The difficulty of this site is that it asks for two kinds of chemistry at once. A strip of aliphatic side chains on the strands wants to be covered by something greasy, while the loops and the helix edge around it carry a dense set of acids that want positive charge. A binder has to satisfy both without placing a charge where the greasy strip needs cover, or a greasy group where water should be.

The target is ThiS, the thiamine biosynthesis protein from Thermoprotei, and its sequence is: MVKVIILPNGDEVSIKFSRPVRLINVLKELGFNPEGVVALRGDELITEDDVVSDDDLLKLIKVRSFG

The binder is a 79-residue minibinder, and its starting sequence is: DEEEEEDEEERRRRRKRRLKRRLIRLLRILVRLLRALAELEEEGEGDEEAESFKRFLIRLVIKAVKRIVRIIAEIEEAD

Computed backbone of the complex, before any changes:
Amino acid sequence: MVKVIILPNGDEVSIKFSRPVRLINVLKELGFNPEGVVALRGDELITEDDVVSDDDLLKLIKVRSFG
Amino acid sequence: DEEEEEDEEERRRRRKRRLKRRLIRLLRILVRLLRALAELEEEGEGDEEAESFKRFLIRLVIKAVKRIVRIIAEIEEAD
Repeated sequence: MVKVIILPNGDEVSIKFSRPVRLINVLKELGFNPEGVVALRGDELITEDDVVSDDDLLKLIKVRSFG
Repeated sequence: DEEEEEDEEERRRRRKRRLKRRLIRLLRILVRLLRALAELEEEGEGDEEAESFKRFLIRLVIKAVKRIVRIIAEIEEAD
């Protein structure tokens, strides 16, 4: 299960994937515009092409309105 | 032998293309962060929460730059 923390507001969401998925797909699932967020996997900054696995902690930092 | 050399060159080209795509994505992320910081600076001095978020974004800029530098080095190694 991937725990997703959305910053700066602090919302938390848990998402289960049957297999590792690329960040772009996580963003689509949550309804985020990739152009409006920056993602951290743990403390590592990742891009939309990076893979997110079960047990990852993902932080999505909203850097633009509505996205 | 010539076929092996061509295959190895093609593998290097594919790796280099992947690294360049990743570099472009990292650069776009850097621009997102810098635009966000510029917008916060235009709003002037905010409350403590806004200043804390600005400092957080600056740390993310540093992370992005470090990754960009590493990717550039990897691209040069793929040559």

Everything said here about structure and binding is a computed estimate, and only experiments could confirm it.

Two binder helices make the modelled contact. From helix 1, Leu26, Ile29, Leu33 and Ala36 cover Thr47, Val38, Leu45 and Val63 of the target, while Arg22, Arg25 and Arg32 pair with the acids Asp50, Asp49, Glu35 and Glu48. From helix 2, Phe53, Phe56 and Leu60 lie over Pro8, Leu7, Leu40 and Ile61, and Lys63 and Arg67 reach the loop that runs from Asp43 to Asp50. Each mutant below is compared with the parent, meaning the best design at that point.

The first mutant carries K20Q on helix 1. Lys20 has no steady contact with the target. The replacement is likely on par with the parent as a binder. Gln20 also touches nothing, so the lost positive charge probably sits too far from the target's acids to matter. The parent is unchanged.

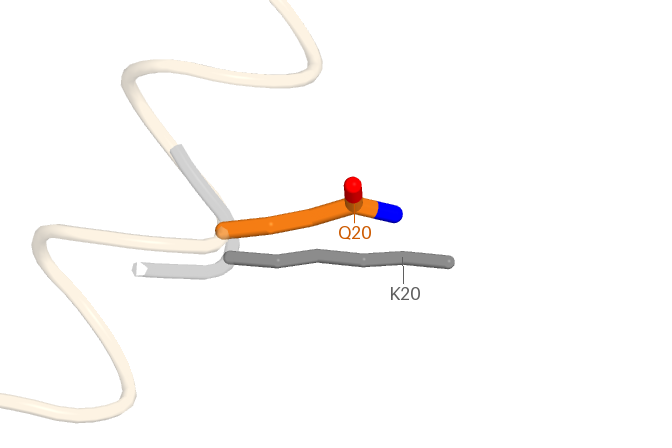
K20Q on binder helix 1 (old side chain gray, new one orange, target blue), with no target residue close enough to be drawn. The close-ups each come from a single predicted structure, whose polar contacts are dashed; the description keeps to bonds found in a majority of the models.

F56Q changes the middle of helix 2, where Phe56 lies against the target's Leu7 and Ile61. The binding outlook is likely negative, and the parent stays. Gln56 only grazes the same two residues. A polar amide is probably a poor substitute for an aromatic ring against two aliphatic side chains.

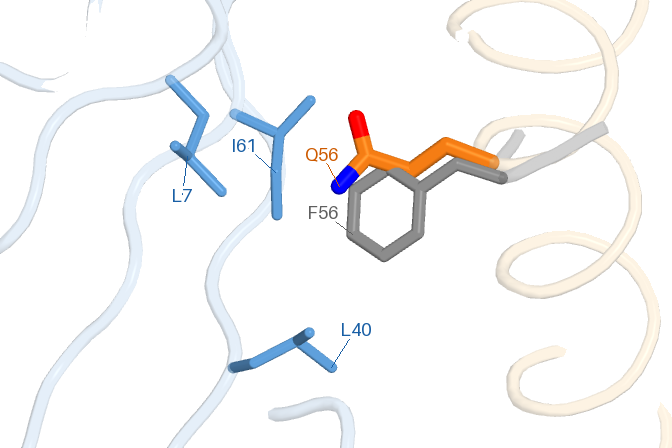
F56Q on binder helix 2, with target residues Leu7, Leu40 and Ile61.

L60A trims a side chain one turn further along, where Leu60 covers the target's Leu40 and Ile61. Against the target, this mutant is predicted to perform worse than the parent, which is kept. Ala60 makes only slight contact with Leu45 and Ile61. Phe56 now reaches Leu40, Lys63 lies against Asp43 and Ala64 meets Leu45, but these gains do not appear to make up for the lost bulk.

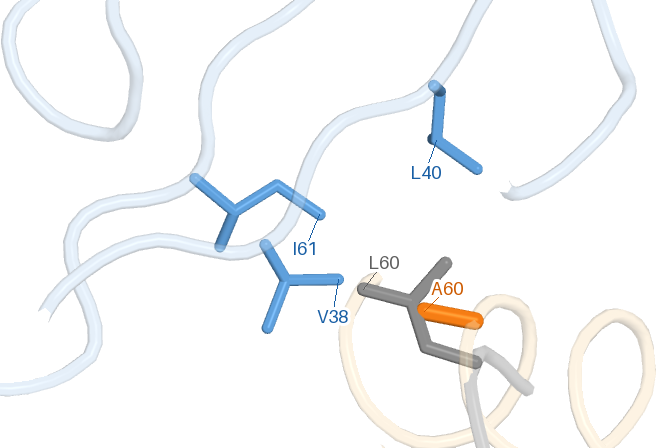
L60A on binder helix 2, with target residues Val38, Leu40 and Ile61.

R67A removes a long, charged side chain near the end of helix 2. In the parent, Arg67 hydrogen-bonds to the backbone of the target's Leu45 and forms a salt bridge with Asp50. The mutant is likely a better binder than the parent, and R67A is carried forward. Ala67 has no steady contact with the target, so the contacts alone do not explain the gain. One possibility is that holding a flexible arginine in place costs more than its polar contacts return.

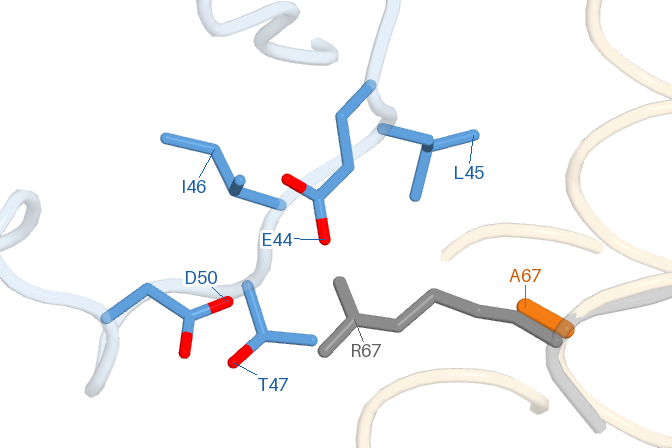
R67A on binder helix 2, with target residues Glu44, Leu45, Ile46, Thr47 and Asp50.

L26F, made on that new parent, enlarges a helix 1 side chain that rests on the target's Thr47. The binding outlook is likely positive, and this replacement too is carried forward, alongside R67A. Phe26 covers Leu45 as well as Thr47. Around it, Arg32 gains contact with Val38 and Lys63 with Leu45, while Arg25 no longer lies against Asp49 and Ile29 leaves Leu45. The larger aromatic surface probably covers this greasy patch more fully.

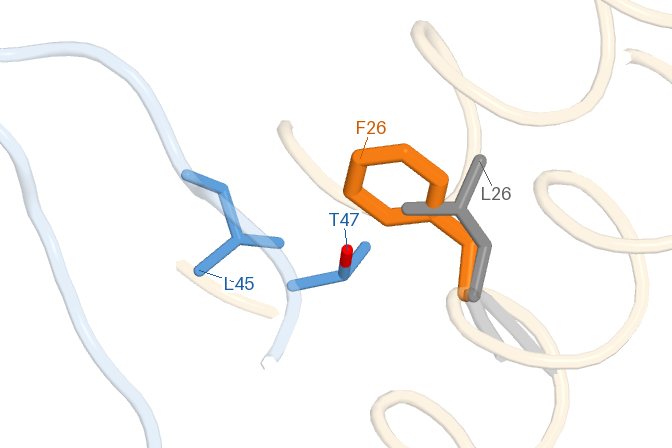
L26F on binder helix 1, with target residues Leu45 and Thr47.

L60F returns to the position of L60A, this time adding bulk. Leu60 still covers the target's Leu40 and Ile61. Against the target, the mutant is predicted to perform worse than the parent, so Leu60 stays. Phe60 touches the same two residues and Ile29 regains Leu45, but Arg21 loses its salt bridge with Asp49 and Arg32 its contact with Val38. The ring is probably too large to fit here without disturbing its neighbours.

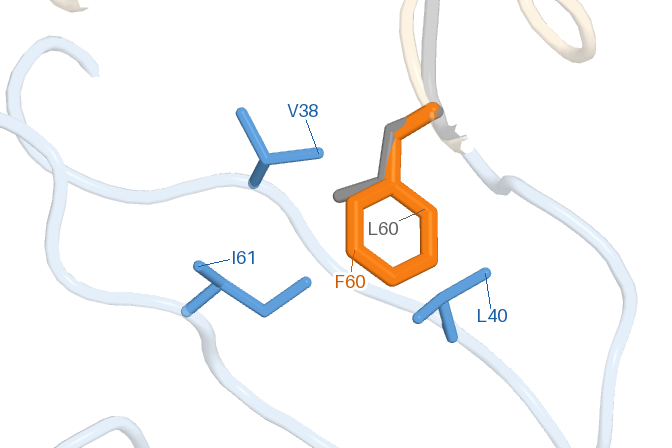
L60F on binder helix 2, with target residues Val38, Leu40 and Ile61.

A64G shaves a methyl group from helix 2, where Ala64 just reaches the target's Leu45. As a binder, it is likely on par with the parent, which is retained. Gly64 makes the same marginal contact, so there was probably little to lose.

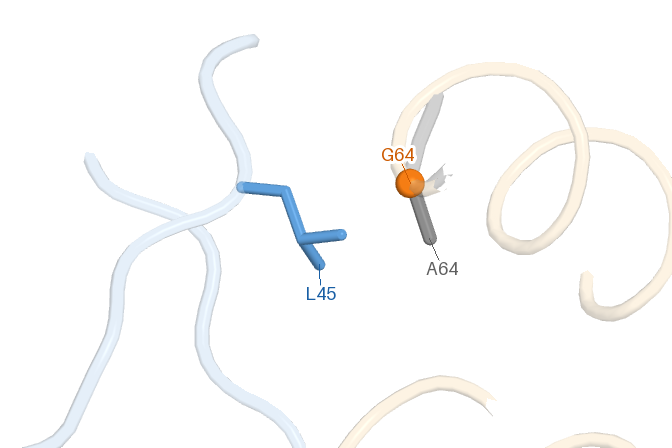
A64G on binder helix 2, with target residue Leu45.

S52A lies at the start of the helix 2 contact region, but Ser52 itself has no steady contact with the target. The binding outlook is likely neutral, and the parent stands. Ala52 touches nothing either, and swapping one small side chain for another away from the target would be expected to change little.

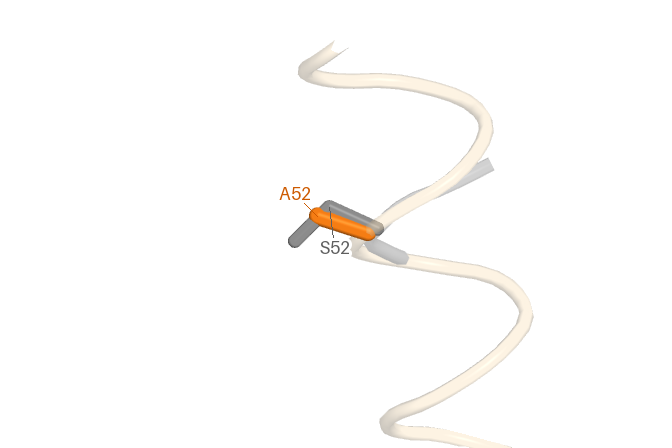
S52A on binder helix 2, with no target residue close enough to be drawn.

R35N takes a positive charge off helix 1 at a position with no steady target contact. Against the target, the mutant is predicted to perform on par with the parent, which does not change. Asn35 is equally free of contacts. The model also loses the salt bridge between the binder's Arg28 and the target's Glu35, apparently without a penalty, perhaps because many other arginines remain on this helix.

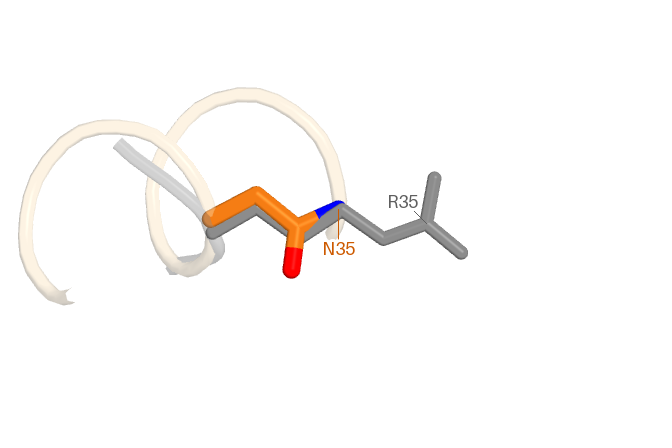
R35N on binder helix 1, with no target residue close enough to be drawn.

R32K changes the busiest residue in the interface. Arg32 hydrogen-bonds to the backbone of the target's Pro34 and Val37, lies against Glu35 and Val38, and forms salt bridges with Glu35 and Glu48. The mutant is likely on par with the parent, and Arg32 is kept. Lys32 retains the backbone hydrogen bonds and the contacts with Glu35 and Val38, but not the two salt bridges. A long side chain that is still positive is probably enough beside these acids.

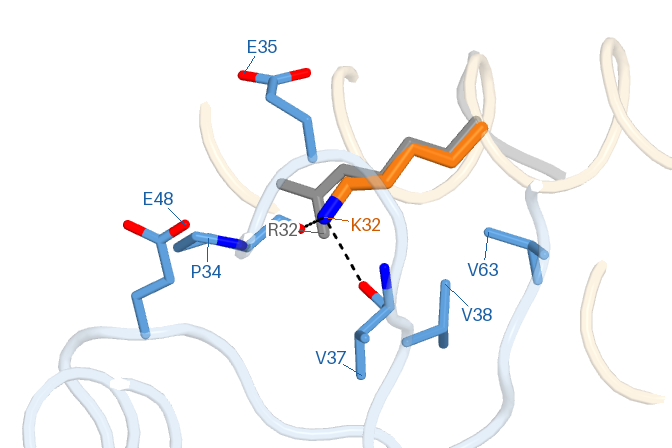
R32K on binder helix 1, with target residues Pro34, Glu35, Val37, Val38, Glu48 and Val63.

F53W enlarges the aromatic residue at the start of the helix 2 contact, where Phe53 covers the target's Pro8 and Ile61. The binding outlook is likely neutral, and the parent is unchanged. Trp53 holds both contacts and adds Leu7. The extra surface brings no predicted gain, so the phenyl ring may already cover what matters.

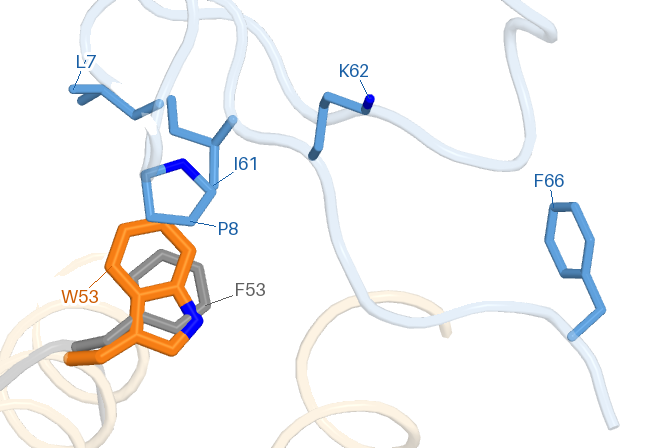
F53W on binder helix 2, with target residues Leu7, Pro8, Ile61, Lys62 and Phe66.

R32H goes back to the residue changed in R32K, again starting from Arg32 with its backbone hydrogen bonds to Pro34 and Val37 and its salt bridges to Glu35 and Glu48. Against the target, this mutant is predicted to perform worse than the parent, and Arg32 remains. His32 hydrogen-bonds to the backbone of Glu35 instead and lies against Glu35 and Val63. Arg25 gains contact with Asp49, but Arg28 loses its salt bridge with Glu35 and Ile29 its contact with Thr47. Histidine is shorter and mostly uncharged at neutral pH, which probably suits this acidic edge less well than lysine or arginine.

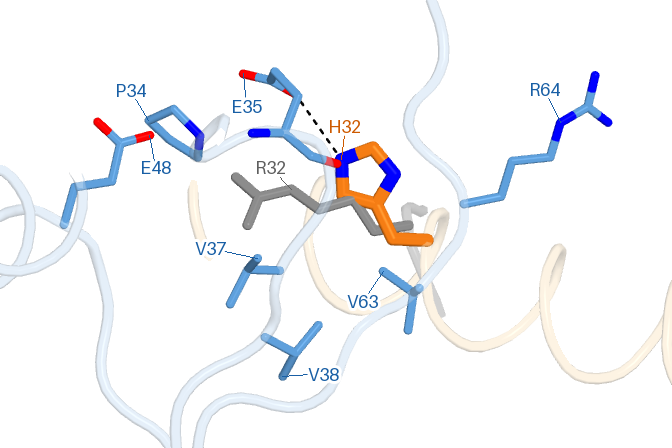
R32H on binder helix 1, with target residues Pro34, Glu35, Val37, Val38, Glu48, Val63 and Arg64.

F56Y revisits the position of F56Q but keeps the ring that covers the target's Leu7 and Ile61. The mutant is likely on par with the parent, which stays as it is. Tyr56 holds both contacts, so the aromatic ring probably matters more here than the added hydroxyl.

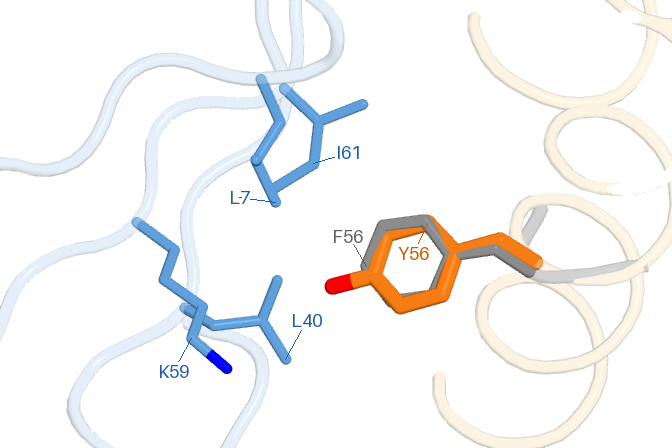
F56Y on binder helix 2, with target residues Leu7, Leu40, Lys59 and Ile61.

E39D shortens an acid near the end of helix 1, where Glu39 has no steady contact with the target. The binding outlook is likely neutral, and the parent holds. Asp39 makes no steady contact either, and the charge is the same, so little would be expected to change.

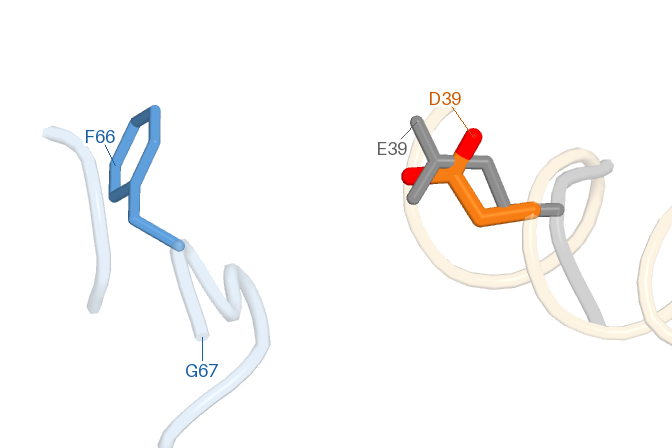
E39D on binder helix 1, with target residues Phe66 and Gly67.

L57E puts an acid on helix 2 in place of Leu57, which only brushes the target's Ile61 and Val63. Against the target, this mutant is predicted to perform far worse than the parent, which is kept. Glu57 still grazes Val63, and Arg32 loses its contact with Val38. These small changes do not account for so large a drop. The negative charge may be badly placed among nonpolar side chains, perhaps including the binder's own.

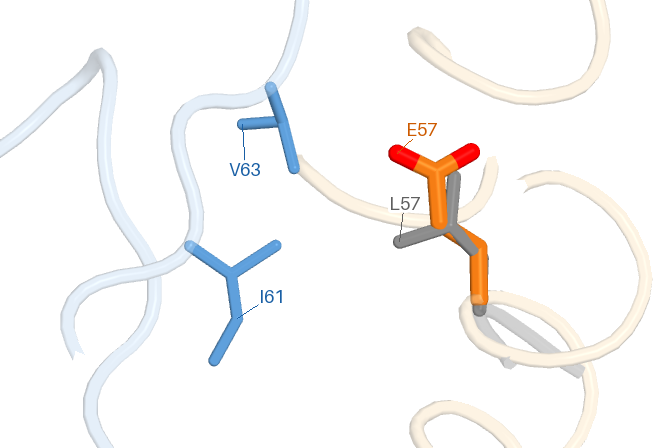
L57E on binder helix 2, with target residues Ile61 and Val63.

L60I makes the mildest change at position 60, where Leu60 covers the target's Leu40 and Ile61. The mutant is likely on par with the parent, and Leu60 stays. Ile60 keeps Ile61 and exchanges Leu40 for Leu45, while Ile29 also gains Leu45. A side chain of the same size and greasiness probably covers the strip about equally well.

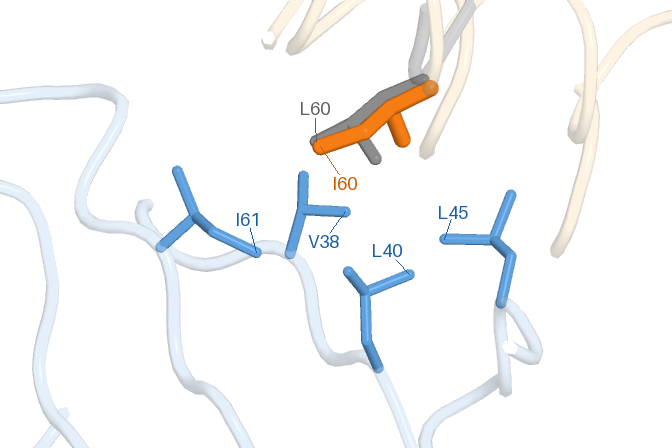
L60I on binder helix 2, with target residues Val38, Leu40, Leu45 and Ile61.

The best design is therefore the parent carrying R67A and L26F, predicted to bind far better than the starting design, and its sequence is: DEEEEEDEEERRRRRKRRLKRRLIRFLRILVRLLRALAELEEEGEGDEEAESFKRFLIRLVIKAVKAIVRIIAEIEEAD

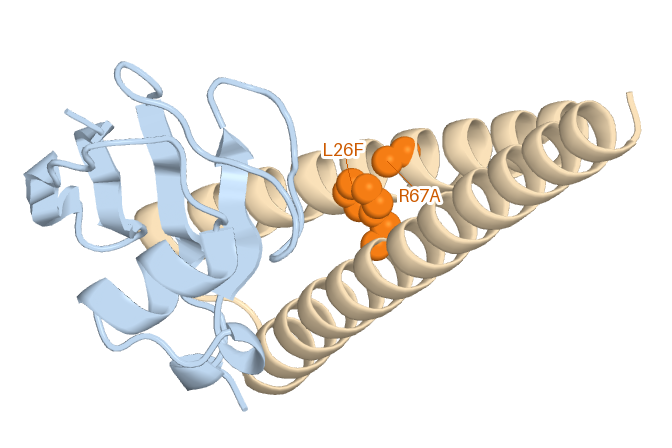
The whole final complex, with the target in pale blue, the binder in pale orange, and the side chains that differ from the start, at positions 26 and 67, as orange spheres.

The predictions favor a binder that lays a greasy ridge over the target's Leu7, Val38, Leu40, Leu45 and Ile61 and keeps positive charge beside its acids. Position 56 wants an aromatic ring, Phe or Tyr, and not a polar amide. Position 53 accepts Phe or Trp. Position 60 wants a mid-sized aliphatic, Leu or Ile, since both Ala and Phe are predicted to be worse. Position 26 favors Phe over Leu, at least once Ala67 is in place. Position 32 wants a long, positive side chain, Arg or Lys, rather than His. Position 57 should not carry an acid, even though it hardly meets the target. Position 67 is a caution against counting polar contacts: Ala is favored there although Arg makes more of them. Arg22, Arg25, Ile29, Leu33, Ala36 and Lys63 also line the modelled interface, but none was varied, so their importance is inferred from contacts alone. Positions 20, 35, 39, 52 and 64 tolerate the single changes tried, which makes them unpromising places to seek a predicted gain in binding but possible places to adjust other properties.